# Mutations in a nanobody directed at phosphoribosylanthranilate isomerase

The site on this Bacteroidota phosphoribosylanthranilate isomerase posed a largely polar problem. Much of it lay in loops, presenting carboxylates and exposed backbone among a few nonpolar side chains, and a binder that covers such groups must compensate for the water it displaces. All structures and outcomes described here came from computation rather than measurement.

Target sequence: MLKTKVKASSITNLTDARYFAAMGVEWLGFNLNSKEADVISTENFKEIEEWVEGVQIVAEYGDESWEKIREGVEEVVPNVVQLGGNYGVDEMLELPASVGVIKEIVIDQSSQPRDLLETMEEMEGHVQAYVLNFSANQINWQNLEQGKPFSVKDLTSMADQFPILIEMDLDVPQLEKCLQLEQLEGITVKGGEEEKTGFKSFDELDDFFDALMP

Starting nanobody (VHH) sequence: QVQLVESGGSLVQPGGSLRLSCAASGRTSLIKTMGWFRQAPGKEREFVAAINLKSGSTNYADSAKGRFTLSRDNTKNTVYLQMNSLKPDDTAVYYCAASRSRKIPVNAFLYNYWGQGTQVTVSS

Predicted starting complex, target first:
Amino acid sequence: MLKTKVKASSITNLTDARYFAAMGVEWLGFNLNSKEADVISTENFKEIEEWVEGVQIVAEYGDESWEKIREGVEEVVPNVVQLGGNYGVDEMLELPASVGVIKEIVIDQSSQPRDLLETMEEMEGHVQAYVLNFSANQINWQNLEQGKPFSVKDLTSMADQFPILIEMDLDVPQLEKCLQLEQLEGITVKGGEEEKTGFKSFDELDDFFDALMP
Amino acid sequence: QVQLVESGGSLVQPGGSLRLSCAASGRTSLIKTMGWFRQAPGKEREFVAAINLKSGSTNYADSAKGRFTLSRDNTKNTVYLQMNSLKPDDTAVYYCAASRSRKIPVNAFLYNYWGQGTQVTVSS
């Protein structure tokens, strides 16, 4: 069992899915965005779902329209769908009753804990967890240590109230600092090609996951 | 983070009663709702009942209403499911679940922590 829960995101193929499942991640996020060349087909998604156990299957549609997301979710009926910043409770209520939600909130330099807490409170009871995406705007652990856009203490306070996963580019020393924050529900790791993940090989991912092992 | 341990599952005759317990340990201040799901062989996991740990507010599935009672002991971080008038259709593995939401979810994929399950069998 890993030291914290891990969501593997942006997975586009079975090889990566099996790697992350073998590492004991809690969620496997699959790219179902039809606008991307490396999208997983509905058939491949269902086949992967049959071959992996002990993991929550997350459908990720990126910038697809709501109509396409809703129709896709109804077709594949994933365990969980990840929803971006434009979709809230009204959209969540249109989903099949069996489908959970992970809400992604992109963090930028104007993001304030008060506003984030308000957003999470509004969606309470409708989401399993919130992904705070720091990496989209290149906010790293050192920025939080300097209080920009807010501090590690602010993150801890929010994570004490809501189930938060952080998406952030972490090296091993930074991961170890992050793991000391027991309030966090978990972290994310990007799947896919080298430039998307920040890892050049499975060997580098192995080193990262070695730090997550007890 | 949070560990959930169920107990009390057993074999009983139709019409009998059982009391299930679920003890939470670890960082229990993180959980706001605790409850029960069940899964019969060949069926999907289904909601049974859950309770808001602070307010005591409850939600019961239709199949549980009138027969099952959920209660809590916050000093022991434990919830109890009293099951009366048991029927063969109640045969299932019962799973304790906990959510970080104050608003009781009925969807299993809105629950954050799960126990290993306890078997309840109702047969003559």

Residues were numbered sequentially along each chain, not by an antibody scheme. Every mutation was made in the binder, on the running best.

## L110->F

L110 in CDR3 rested against target H126 and V127. With L110->F, the binder's predicted hold on the target loosened sharply. The mutant could not be placed reliably, possibly because a rigid aromatic ring did not fit the space that leucine occupied.

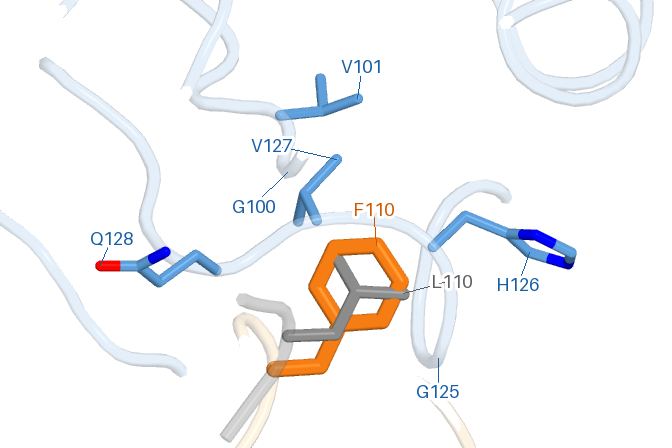
L110->F beside target H126 and V127, with the old side chain gray, the new one orange and target residues blue. Throughout, dashed lines are the polar contacts of just the one model drawn; the text follows the consensus of the predictions, so the two can differ.

## R27->Y

R27 in CDR1 lay against target E182 and Q183 and hydrogen-bonded to the E182 backbone. The R27->Y mutant was predicted to bind more tightly and became the running best. Tyrosine kept both packing partners and hydrogen-bonded to Q183 instead, suggesting that a ring with a polar tip suited this loop. Binder L30, F109 and L110 gained packing, while S101 and N107 gave up some contacts.

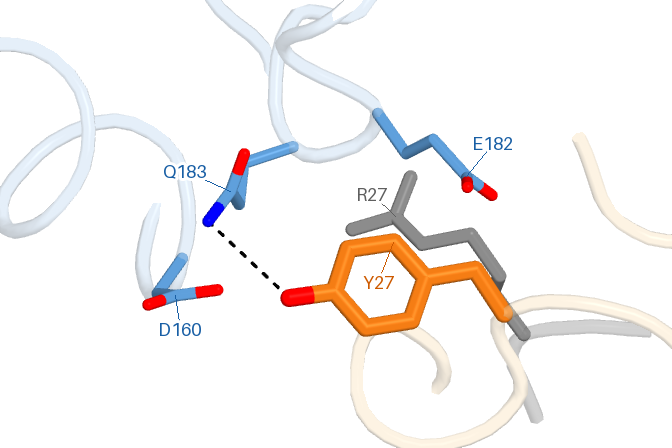
R27->Y with target D160, E182 and Q183.

## R100->P

R100 in CDR3 formed a salt bridge with target E185, lay against P163 and hydrogen-bonded to the backbone of A159, F162 and Q183. R100->P was classed as strongly affinity-lowering in the prediction. No dependable binding mode emerged, probably because proline offers neither a charge nor hydrogen-bond donors, and also constrains the loop.

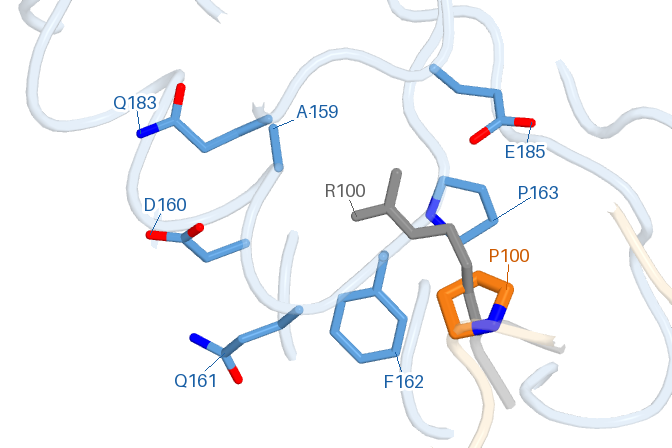
R100->P, overlaid on the earlier pose, with target A159, F162, P163 and E185.

## L30->Y and R100->M

This mutant combined L30->Y, at a CDR1 residue touching target D160 and Q183, with R100->M, at the arginine engaging target E185 and nearby backbone. In silico, affinity declined steeply relative to the running best, and the complex was left uncertain. Methionine cannot reproduce arginine's polar bonds, a plausible cause, although the bulkier tyrosine may have contributed.

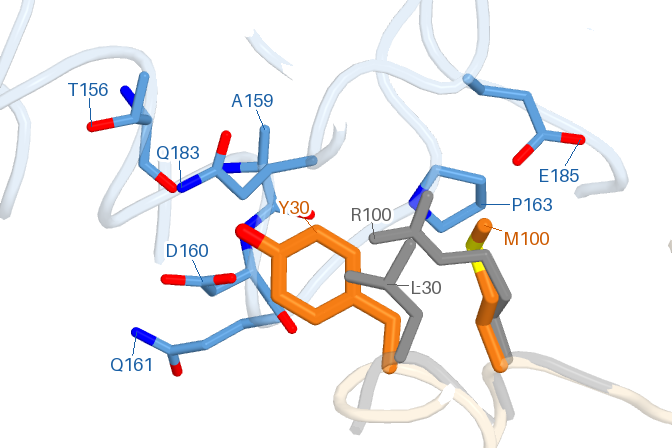
L30->Y and R100->M, overlaid on the earlier pose, with target D160, Q183 and E185.

## Y27->R and N112->W

Y27->R reverted the tyrosine contacting target E182 and Q183, while N112->W replaced a CDR3 residue whose backbone hydrogen-bonded to target K5. The pair was computed to be highly unfavorable and gave no trustworthy pose. Since the starting design had docked with R27, the likelier culprit was tryptophan's bulk.

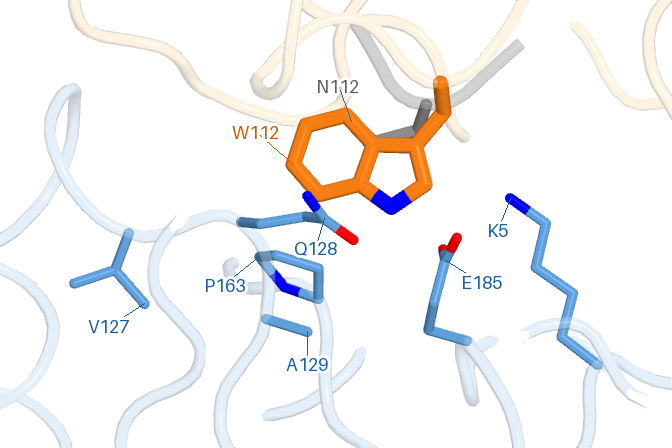
N112->W with target K5, Q128, P163 and E185.

## R100->E

R100->E reversed the charge facing target E185 and the backbone of A159, F162 and Q183. The modelled grip on the target weakened greatly, and no clear arrangement was found. Glutamate presumably repelled E185 and could not donate hydrogen bonds to backbone carbonyls.

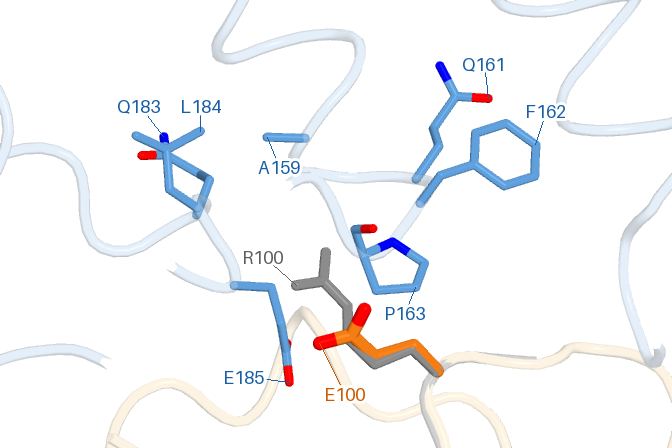
R100->E, overlaid on the earlier pose, with target A159, F162 and E185.

## N112->I

N112->I put a branched, nonpolar side chain on the residue whose backbone bonded to target K5. This mutant was predicted to bind more loosely than the running best. Isoleucine kept that bond and added packing against target Q128, P163 and E185, but binder R100 lost its bond to the target Q183 backbone. Covering polar groups with hydrocarbon may have cost more than the packing returned.

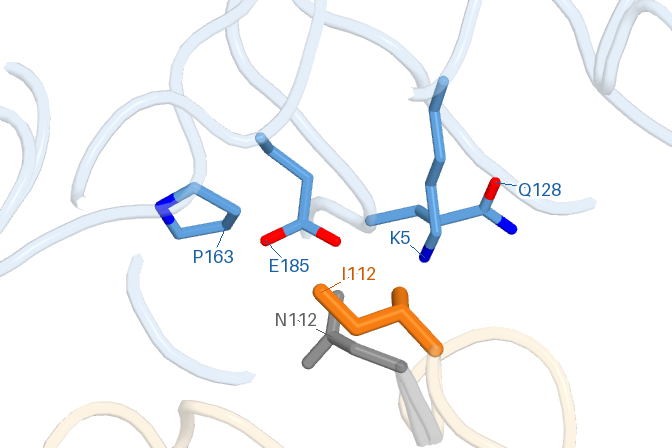
N112->I with target K5, Q128, P163 and E185.

## R100->K and S101->N

R100->K changed the cation paired with target E185, and S101->N enlarged a CDR3 neighbor that only grazed target E124 and G125. The prediction marked this mutant as affinity-lowering. K100 kept the salt bridge and the backbone bonds to target A159 and F162, but not Q183, while N101 bonded to the target G125 backbone. Binder R102, F109 and L110 each lost contact, suggesting a loop shift that could not be assigned to either mutation alone.

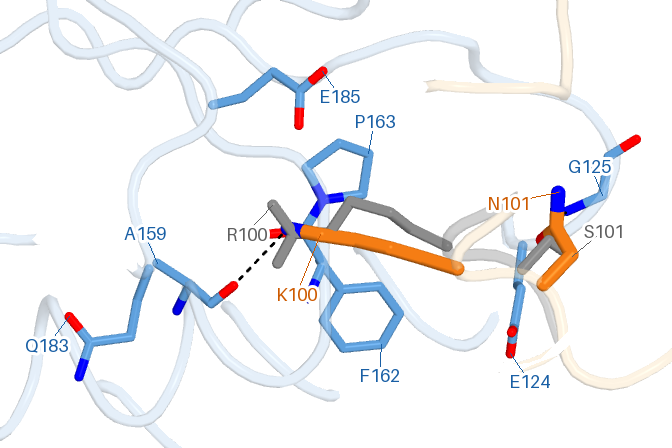
R100->K and S101->N with target E124, G125, F162 and E185.

## Y27->R and R102->I

Y27->R removed the ring beside target E182 and Q183. R102->I replaced a CDR3 arginine that held target E124 through packing, a salt bridge and a backbone hydrogen bond. Computed affinity fell far below that of the running best. R27 formed a salt bridge with target D160, but I102 retained only the backbone bond. The drop exceeded that expected from the reversion alone, implicating the lost side-chain contacts with E124.

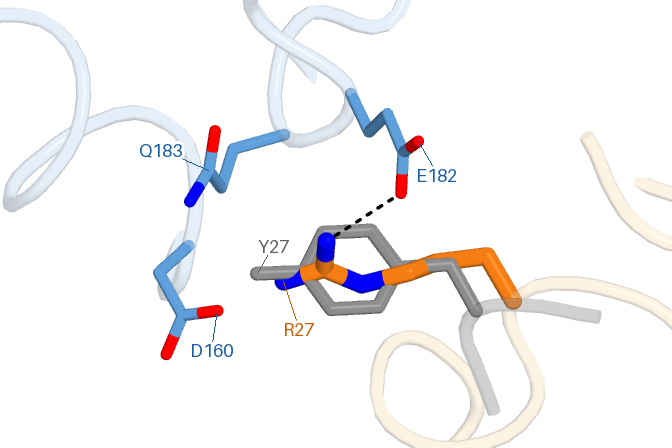
Y27->R with target D160, E182 and Q183.

## K54->S and A108->P

K54->S in CDR2 and A108->P in CDR3 altered residues without persistent target contacts. Together they were favorable for predicted binding, and both were carried forward. Neither new residue engaged the target steadily, but binder S101 and N107 regained bonds to the backbone of target G125 and A97, respectively, while binder F109 and L110 shed some packing. Proline may have preorganized CDR3, although its effect was not separated from that of serine.

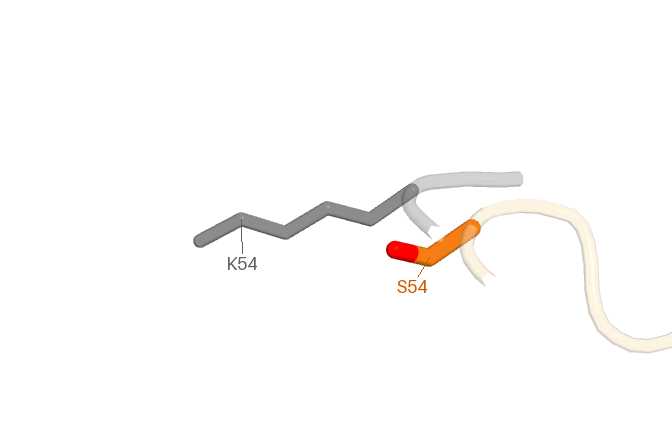
K54->S, with no target residue near enough to be drawn.

## N112->K

In the running best, N112 now bonded to the target Q128 backbone as well as to target K5. With N112->K, the predicted hold slackened markedly, and the binder had no well-defined placement. Despite the nearby target E185, lysine was probably too long to reproduce asparagine's close hydrogen bond.

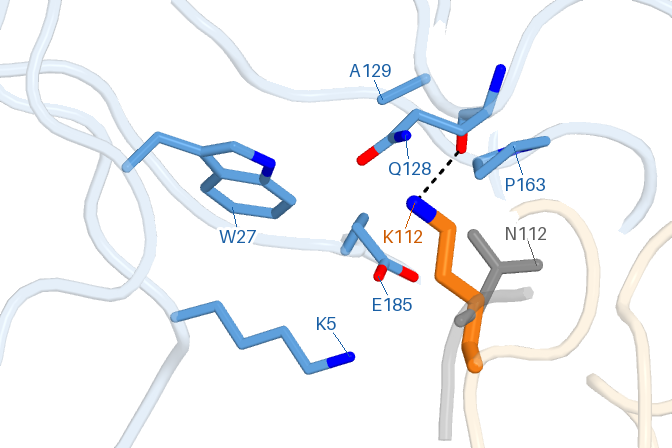
N112->K with target K5, Q128 and E185.

## S55->D

S55->D added a negative charge at a CDR2 position with no lasting target contact. The mutant was predicted to bind more tightly and became the running best. Aspartate made no steady contact either, so the contacts did not explain the gain.

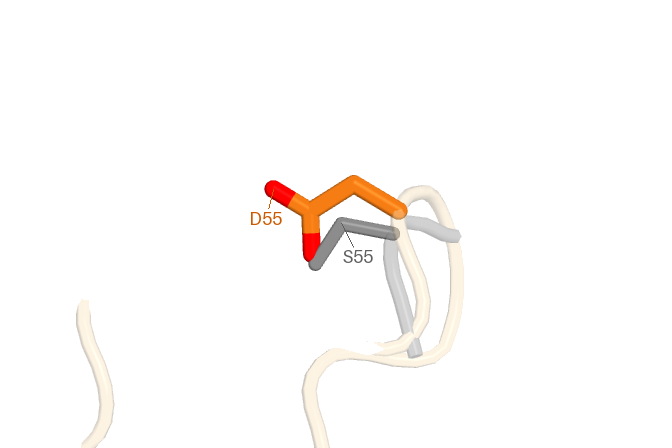
S55->D, with no target residue near enough to be drawn.

## N112->D

N112->D exchanged amide for carboxylate at the residue bonded to target K5 and Q128. The mutant was computed to be severely affinity-lowering, with no reliable docking. Because size hardly changed, the likely causes were the loss of a donor for the target Q128 backbone and a new negative charge near target E185.

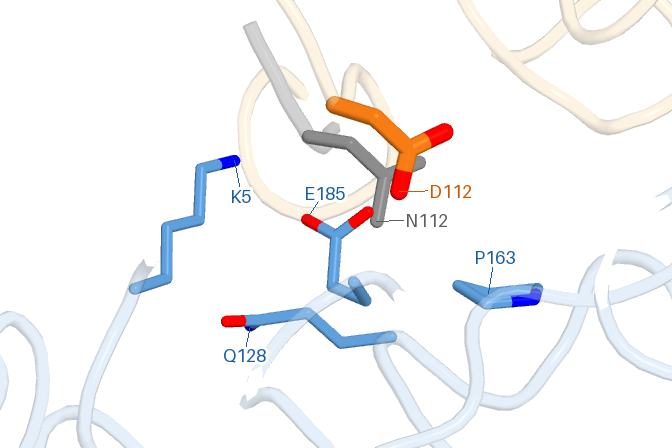
N112->D with target K5, Q128 and E185.

## K103->F and N107->F

In CDR3, K103->F replaced a lysine that merely brushed target E124 and G125. N107->F replaced an asparagine that touched target S98 and bonded to the backbone of A97 and V99. In silico, affinity dropped substantially. F103 lay against target E124 and F107 against A97, but the asparagine's bonds disappeared, and binder F109 lost contact with target Q56 and N79. The rings seemed poor partners for these polar loops, though neither was tested alone.

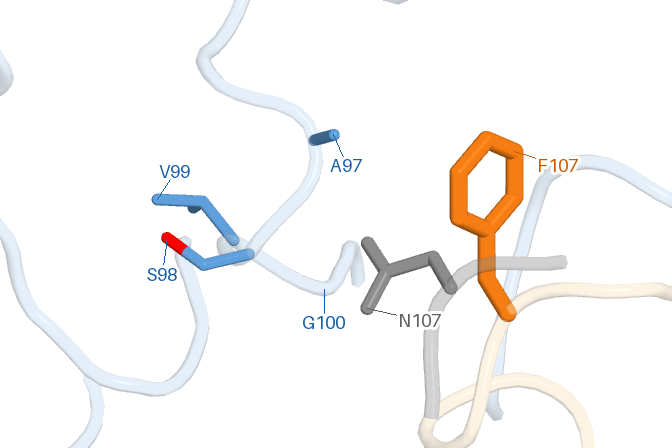
N107->F with target A97, S98 and V99.

## R100->K and F109->W

R100->K altered the partner of target A159, F162, P163 and E185. F109->W enlarged a CDR3 residue that sat against target Q56, N79 and V80 and bonded through its backbone to Q128. The combination was very unfavorable for predicted binding. K100 kept its salt bridge and packing but lost its hydrogen bonds to the target backbone. W109 kept the Q128 bond but moved onto target V99, G100 and H126 to Q128, also bonding to the A97 backbone. Either the displaced ring or the reduced bonding at position 100 could have accounted for the decline.

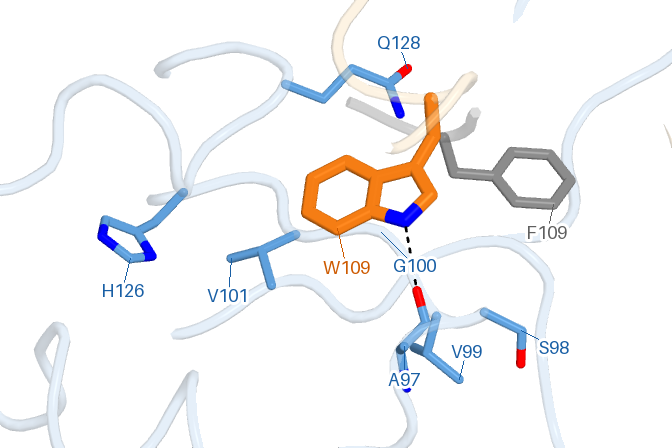
F109->W with target A97, V99, G100, H126 and Q128.

## The final design and the target's preferences

The overall best carried R27->Y, K54->S, S55->D and A108->P. Its interface was modelled with confidence, and its predicted binding was far better than at the start.

Final sequence: QVQLVESGGSLVQPGGSLRLSCAASGYTSLIKTMGWFRQAPGKEREFVAAINLSDGSTNYADSAKGRFTLSRDNTKNTVYLQMNSLKPDDTAVYYCAASRSRKIPVNPFLYNYWGQGTQVTVSS

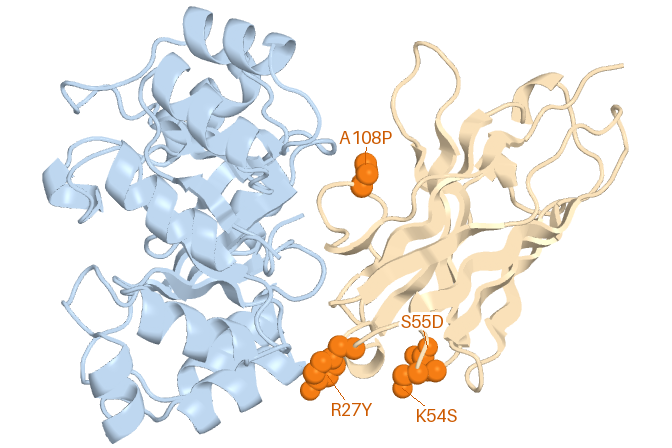
The final complex, with the target pale blue, the binder pale orange and side chains differing from the start as orange spheres.

The predictions favored an interface carried by CDR3. They preferred arginine at binder position 100, for target E185 and nearby backbone, and probably at 102, for target E124. Asparagine, a compact donor to exposed backbone, suited position 112 and apparently 107. Packing was best served by leucine at 110 and, on the evidence of a double mutant, phenylalanine at 109. In CDR1, tyrosine at 27 was preferred to arginine beside target E182 and Q183.

Away from direct contact, the predictions favored binder D55 and the pairing of S54 with P108. They disfavored larger aromatics at the CDR3 contacts, acidic residues near target E185, and the exchange of hydrogen-bond donors for nonpolar bulk.